# Tuning a nanobody against a mycobacterial IPT/TIG domain

How does a binder grip a surface that is greasy and polar at once? On this IPT/TIG domain-containing protein from Mycobacterium, the site mixes aromatic and aliphatic side chains with aspartates, histidines and exposed backbone, spread over strands and loops. A binder has to cover the hydrocarbon without stranding polar groups that would otherwise bond to water.

Target sequence: MANDAPDAPAPPPQPAPPAGPVITAVGGRVLITGAGFLPNHSVTVRITRAGDDIADYLTYTTDADGRLSATLPPTAVAETAQIAASDHRPDPHGDHGLLWSNTVTVADGA

Starting nanobody: QVQLVESGGGLVQPGRSLRLSCAASGYTIRNSLLAWYRQAPGKQRELVASIFPNGFSNYADSVKGRFTISRDNGKNTVYLQMNSLKPEDTAVYYCNVNTSSYWGQGTQVTVSS

Computed backbone of the complex, before any changes:
């Protein structure tokens, strides 16, 4: 299997994603969806804009399946921003001792 | 410009209490994650407690049950109530807003017999 070397090399294997919730920016810039959160639970969405030393933290609630659907204020993502979310489960290695989702980047100009 | 001024530190005996305050200016903290960090000599700065705008608070295991973080958005201030202080709580304490890169001078807490 890996003994055959005549074709273009495959990309290197990526590490497994960390356990925990996952978010995605959908379509435009203002809708963030996610899964793997606690159900019916408060979620903090952190928005860090490029060149901004201060993040914004917004509050949303997951549905009964632990899914997040967060419509962000357009002003919060008017610039390129990095977005992550937490349902506040503990993680001693996470920011503020909490488990955070992956980070998604939304570019400005949308 | 965000400015953070910590106060309320001092020298106390083990088992006593202190209340730290951090007044913010140049930024309204209502939608901010607020945190207290501490740094003991020769150690890295570590998170002590944090409080989100929705009121959720989290604590380092070493202080859980003894320290309480709170916020007063009307005074633009975050507090750390430190009860049952131990010598290992000795450190310079810093507040922080939204994981910013700004770190003020801090306030020294020394717990010694």
């Amino acid at each position: 299997m890996a003994n055959d070397a005549p074709d273009a090399p495959a990309p290197p294997p990526q590490p497994a994603p960390p356990a925990g919730p996952v978010i995605t920016a959908v379509g435009g810039r203002v809708l963030i969806t996610g899964a793997g959160f606690l159900p019916n639970h408060s979620v903090t969405v952190r928005i860090t804009r490029a060149g901004d030393d201060i993040a914004d933290y917004l509050t949303y609630t997951t549905d009964a399946d632990g899914r997040l659907s967060a419509t962000l204020p357009p002003t919060a993502v008017a610039e390129t921003a990095q977005i992550a979310a937490s349902d506040h489960r503990p993680d001693p290695h996470g920011d503020h001792g909490l488990l955070w989702s992956n980070t998604v980047t939304v570019a400005d100009g949308a | 410009q965000v400015q953070l001024v910590e106060s309320g530190g001092g020298l106390v005996q083990p088992g006593r209490s202190l209340r730290l305050s951090c007044a913010a200016s140049g930024y309204t903290i209502r939608n901010s994650l607020l945190a207290w960090y501490r740094q003991a000599p020769g150690k890295q700065r570590e998170l002590v407690a944090s409080i989100f705008p929705n009121g959720f608070s989290n604590y380092a295991d070493s202080v859980k049950g003894r320290f309480t973080i709170s916020r007063d958005n009307g005074k633009n201030t975050v507090y750390l109530q430190m009860n049952s202080l131990k010598p290992e709580d000795t450190a310079v304490y810093y507040c922080n807003v939204n994981t910013s890169s700004y770190w003020g001078q801090g306030t020294q807490v020394t717990v010694s017999s």

Every structure and outcome here is a computer prediction, and none has been measured. Residues are numbered sequentially along each chain, not by an antibody scheme.

At the start, the nanobody's CDR2 lies across the target's strands and nearby His88, Leu98 and Trp100. CDR1 meets target Tyr57, while CDR3 reaches the target loop from Asp53 to Ala55. Each mutant is built on the best design so far and compared with it.

## S101K

S101K, in CDR3, leaves computed binding about level. The serine hydrogen-bonds to target Asp53 through both backbone and side chain. Lysine substitutes a salt bridge, and binder Ser100 loses touch with that aspartate. The trade seems even, and serine stays.

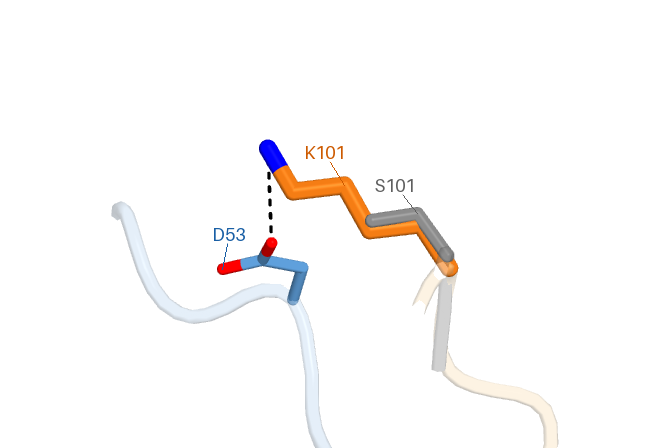
S101K beside target Asp53, with the old binder overlaid on the new pose, the old side chain gray, the new one orange and the target blue. Only one of the repeated predictions is pictured each time, with dashes for its possible hydrogen bonds; only those that persist from model to model count as bonds in the text.

## N54G

N54G, in CDR2, makes little predicted difference and is not kept. The asparagine hydrogen-bonds to target Ser42 and rests against Thr59, whereas glycine only grazes Thr59. Binder Ser100 also leaves target Asp53. The Ser42 bond is apparently worth little, perhaps because water serves as well.

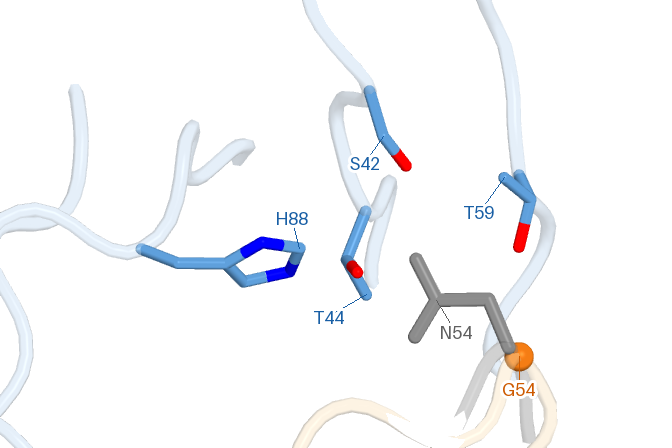
N54G with target Ser42, Thr44, Thr59 and His88.

## L33F+F56R

Computed binding goes down with L33F+F56R. Leu33 in CDR1 normally touches target Tyr57 and His96, and Phe56 in CDR2 covers target His88 and Leu98. The mutant cannot be placed reliably. Crowding by the new ring or charge against a leucine could be responsible, but the edits are not separable.

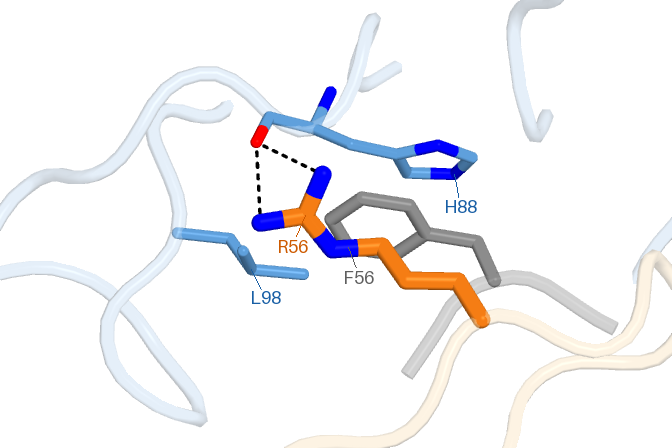
F56R with target His88 and Leu98.

## P53M

P53M is expected to hurt. This CDR2 proline leans on target Tyr57, and with methionine no dependable binding mode emerges. Proline restricts the backbone, so it may also hold its aromatic neighbor, binder Phe52, in position.

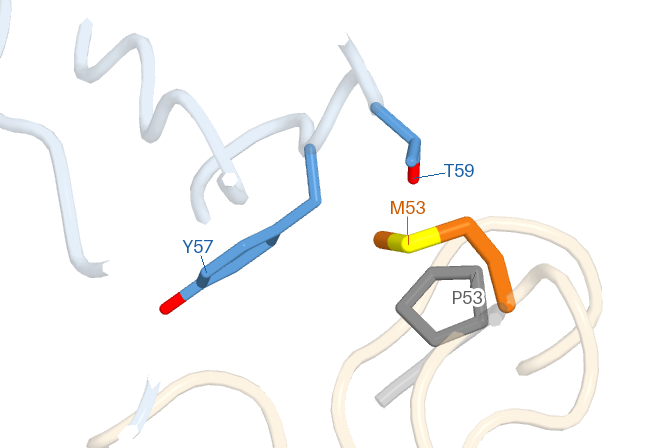
P53M with target Tyr57 and Thr59.

## N31E+S100D

N31E+S100D is computed to be unfavorable. Asn31 in CDR1 shares a backbone hydrogen bond with target Tyr57, and Ser100 in CDR3 sits against target Asp53. Adding acids near an aspartate-bearing surface invites repulsion, though the mutant's placement is too uncertain to confirm this or to single out either edit.

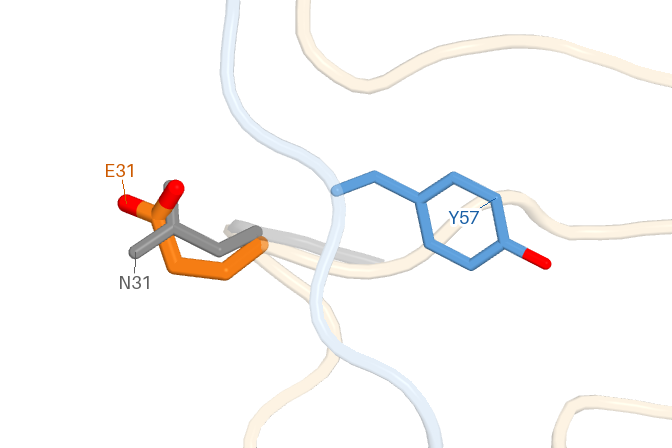
N31E near target Tyr57, with the mutant overlaid on the earlier pose.

## Y102N

With Y102N, predicted binding hardly moves. The CDR3 tyrosine only brushes target Asp53, and asparagine makes no lasting contact. Binder Ser101 loses its backbone bond to Asp53 without evident cost, suggesting a forgiving edge. Tyrosine is retained.

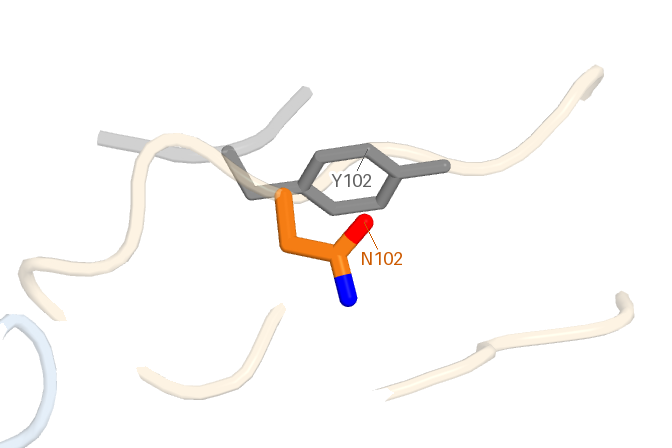
Y102N, with no target residue near enough to draw.

## N54S+F56R

N54S+F56R lowers computed binding. These CDR2 edits replace the asparagine facing target Ser42 and Thr59 and the ring covering target His88 and Leu98, and the resulting complex is poorly defined. Since glycine is tolerated at binder position 54, suspicion falls on the arginine, although it is never tested alone.

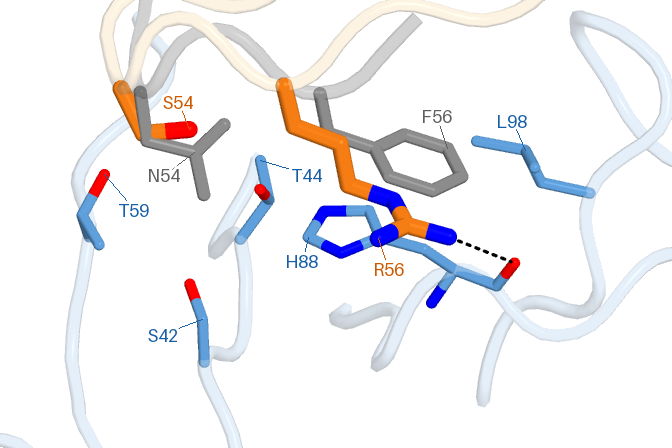
N54S+F56R with target Ser42, Thr44, Thr59, His88 and Leu98.

## N58A

N58A is expected to help a great deal. The CDR2 asparagine hydrogen-bonds to the backbone of target His96, which alanine scarcely reaches. Instead, binder Ser50 now hydrogen-bonds to that histidine, binder Phe52 settles against it, and binder Asn98 gains a backbone-to-backbone bond with target Ala55.

There are losses too: binder Asn31 and Phe52 give up their contacts with target Tyr57, and binder Ser100 leaves target Asp53. The shorter side chain plausibly lets the whole nanobody seat itself better around the histidine. This mutant becomes the best design so far.

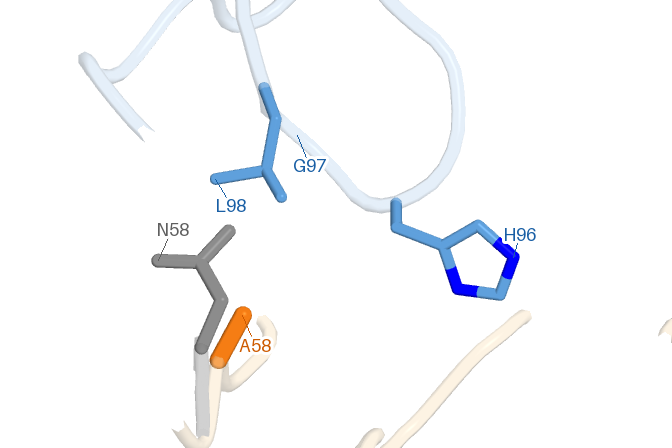
N58A with target His96, Gly97 and Leu98.

## S100R

Computed binding falls sharply with S100R. The CDR3 serine now nestles against target Ile54, and arginine finds no stable partner despite the nearby Asp53. Binder Tyr102 moves onto Ile54, binder Asn98 loses its close fit and backbone pairing with target Ala55, and binder Phe52 leaves target His96. The long side chain seems to displace the loop.

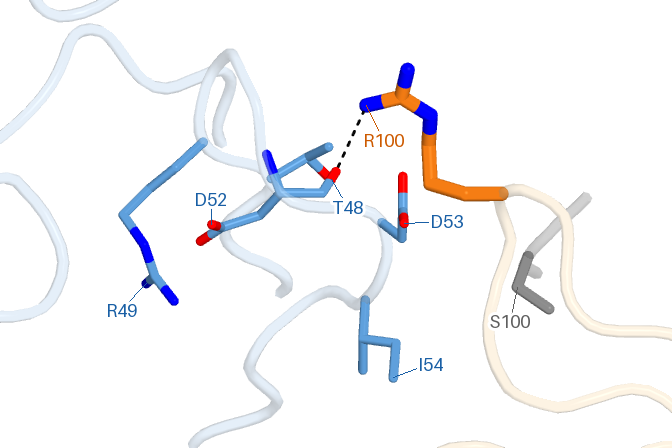
S100R with target Arg49, Asp52, Asp53 and Ile54, the old binder overlaid on the new pose.

## T99D

T99D is computed to be favorable. The CDR3 threonine touches target Tyr57 and hydrogen-bonds to it. Aspartate preserves both interactions and adds a hydrogen bond to target His96, while binder Asn54 slips off target Thr59. A carboxylate can accept bonds from a phenol and an imidazole together, which probably explains the gain. T99D is carried forward alongside N58A.

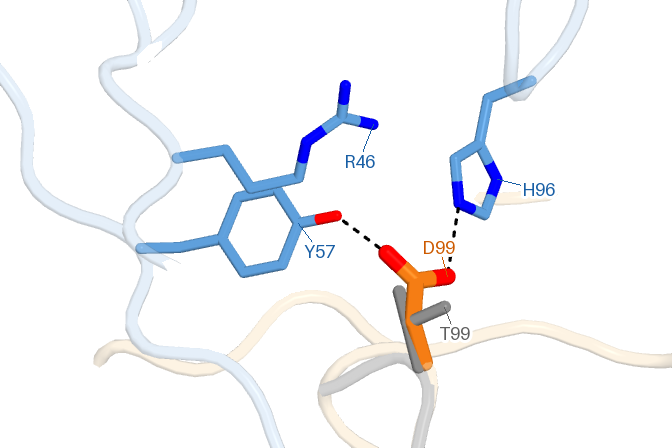
T99D with target Arg46, Tyr57 and His96.

## S100H

S100H is expected to hurt badly. Histidine abandons the serine's contact with target Ile54, and binder Tyr102 again moves in. Backbone pairing of binder Asn98 with target Ala55 is lost, binder Ser101 rearranges its bond to target Asp53, and binder Asp99 sits less snugly on target Tyr57. The parallel with arginine suggests that bulk is the problem.

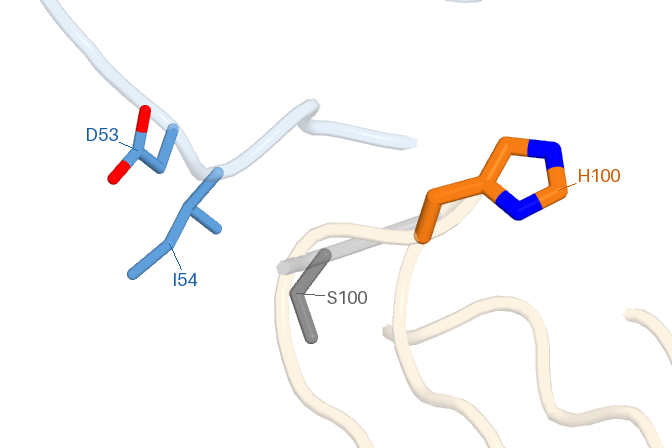
S100H with target Asp53 and Ile54.

## N54Y

N54Y reduces computed binding. Tyrosine trades this CDR2 position's hydrogen bond with target Ser42 for contact with Thr59. Glycine loses the same bond harmlessly in the starting design, so an awkward fit for the ring is the likelier cause, though the contacts do not establish it.

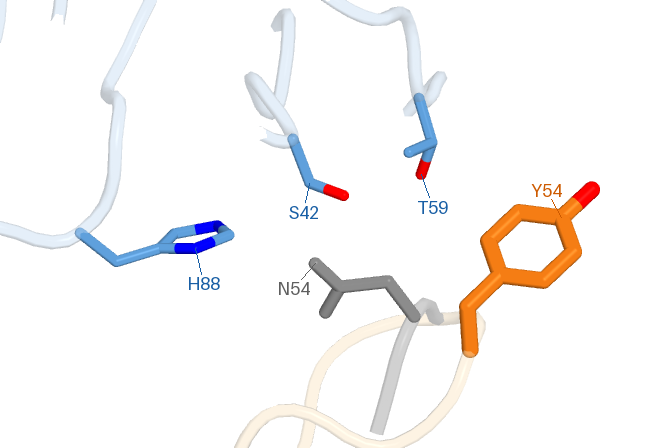
N54Y with target Ser42, Thr59 and His88.

## S50Y+N98K

Computed binding goes up with S50Y+N98K. In CDR2, Ser50 already touches and hydrogen-bonds to target His96; tyrosine offers it a broader surface and bonds to its backbone. In CDR3, lysine gives up the asparagine's contacts with target Ile54, Ala55 and Tyr57, including the bonds to Ala55, and lies against His96 too.

Binder Asn31 regains its backbone bond with target Tyr57 and reaches Asp56 and Leu58. Meanwhile binder Leu47 and Phe52 leave the histidine, and binder Asp99 loses its bond to Tyr57. A better enclosure of His96 and a closer CDR1 may outweigh these losses. Neither edit can claim the gain alone, and both join the best design so far.

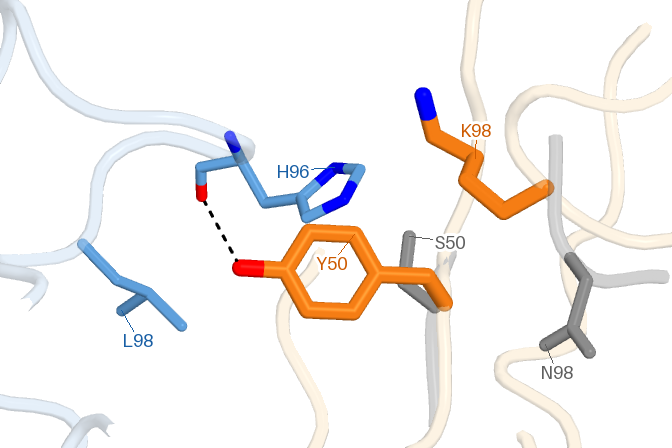
S50Y+N98K with target His96 and Leu98, the old binder overlaid on the new pose.

## Y27T+S32P

Y27T+S32P, both in CDR1, is computed to be roughly neutral. Threonine loses the tyrosine's contact with target Ile54, while proline skims target Ile54, Ala55 and Tyr57 as serine does. Binder Asn31 shifts from target Leu58 toward Tyr57 and hydrogen-bonds to Asp56, and binder Ser100 leaves target Asp53. Gains and losses appear to cancel, and neither edit is adopted.

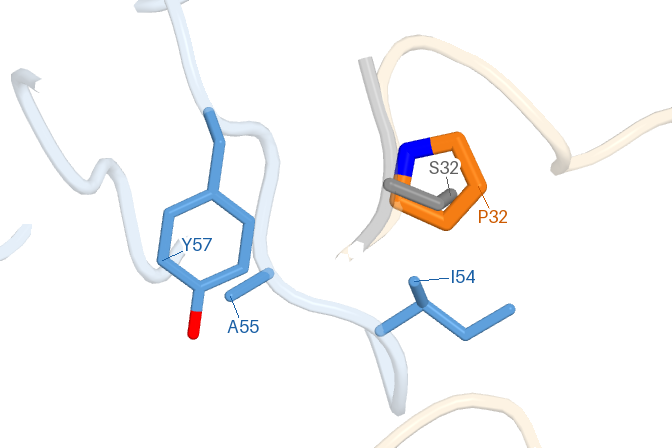
S32P with target Ile54, Ala55 and Tyr57.

## F52P

F52P is computed to be strongly unfavorable. The CDR2 phenylalanine sits among target Thr44, Tyr57, His88, Leu98 and Trp100, and the proline mutant has no trustworthy docking arrangement. Proline probably leaves that largely hydrophobic patch uncovered and may distort the loop as well.

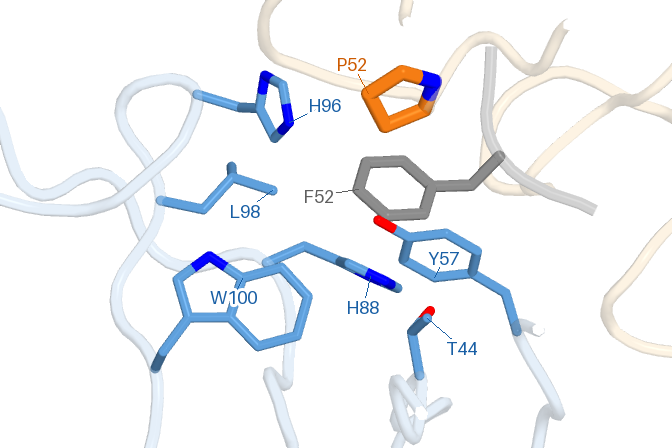
F52P with target Thr44, Tyr57, His88, His96, Leu98 and Trp100.

## S32T

Predicted binding is essentially unchanged by S32T. Like serine, threonine at this CDR1 position only glances off target Ile54 and Tyr57, and it no longer reaches Ala55. Binder Asn31 loses contact with target Asp56. The added methyl seems to find nothing useful to cover, so serine remains.

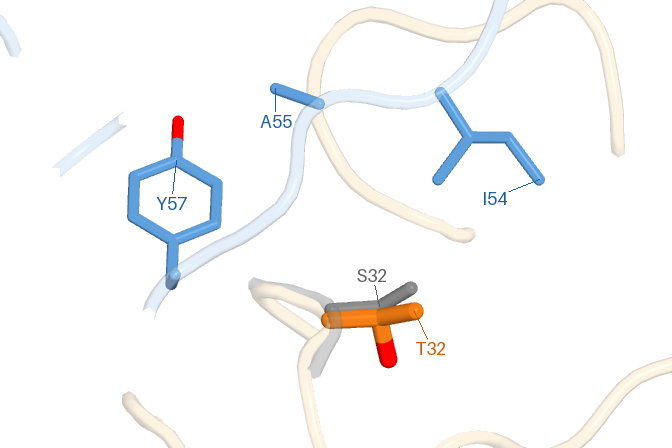
S32T with target Ile54, Ala55 and Tyr57.

## N31E+F52W

N31E+F52W brings a large drop in computed binding. In CDR1, glutamate keeps the backbone bond to target Tyr57 and the contact with Leu58, but puts a negative charge beside Asp56. In CDR2, tryptophan retains all the phenylalanine's partners and adds target His96, while binder Asn54 gains a bond to target His88. Charge repulsion is a natural explanation, but strain from the larger ring cannot be excluded.

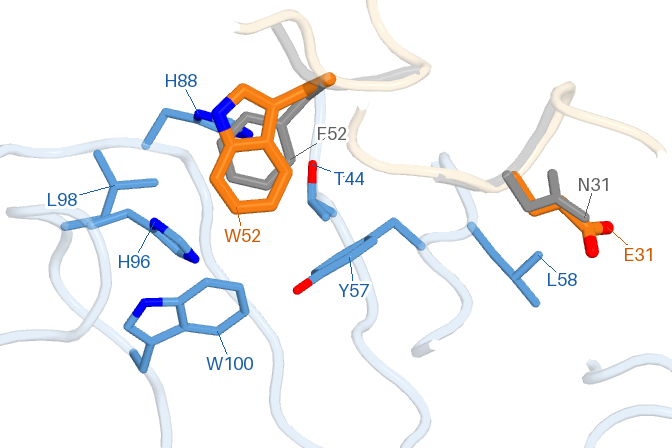
N31E+F52W with target Thr44, Tyr57, Leu58, His88, His96, Leu98 and Trp100.

## What this target asks of a binder

The best design overall carries S50Y+N58A+N98K+T99D. It is predicted to bind far better than the starting nanobody, with a confidently modelled interface.

Final nanobody: QVQLVESGGGLVQPGRSLRLSCAASGYTIRNSLLAWYRQAPGKQRELVAYIFPNGFSAYADSVKGRFTISRDNGKNTVYLQMNSLKPEDTAVYYCNVKDSSYWGQGTQVTVSS

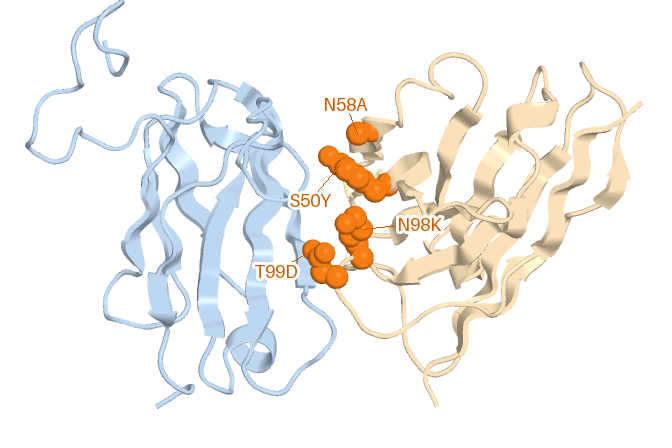
The final complex, with the target pale blue, the binder pale orange and side chains that differ from the start as orange spheres.

The predictions favor surrounding target His96. A small residue at binder position 58 appears to make room, aspartate at 99 supplies a hydrogen-bond acceptor, and Tyr50 and Lys98, tested only together, flank the histidine alongside binder Leu33. They also favor keeping the CDR2 core: Phe52 on the patch around target Tyr57 and Trp100, rigid Pro53 beside it and, less certainly, Phe56 over target His88 and Leu98.

Toward the edges, the predictions favor a small serine at binder position 100, no bulky ring at 54 and, tentatively, a neutral residue at 31 next to target Asp56. Binder positions 32, 101 and 102 tolerate the changes tried, as does 27 within a pair. The things to avoid are bulk that shifts CDR3, loss of the central aromatic ring and probably an acid facing a target aspartate.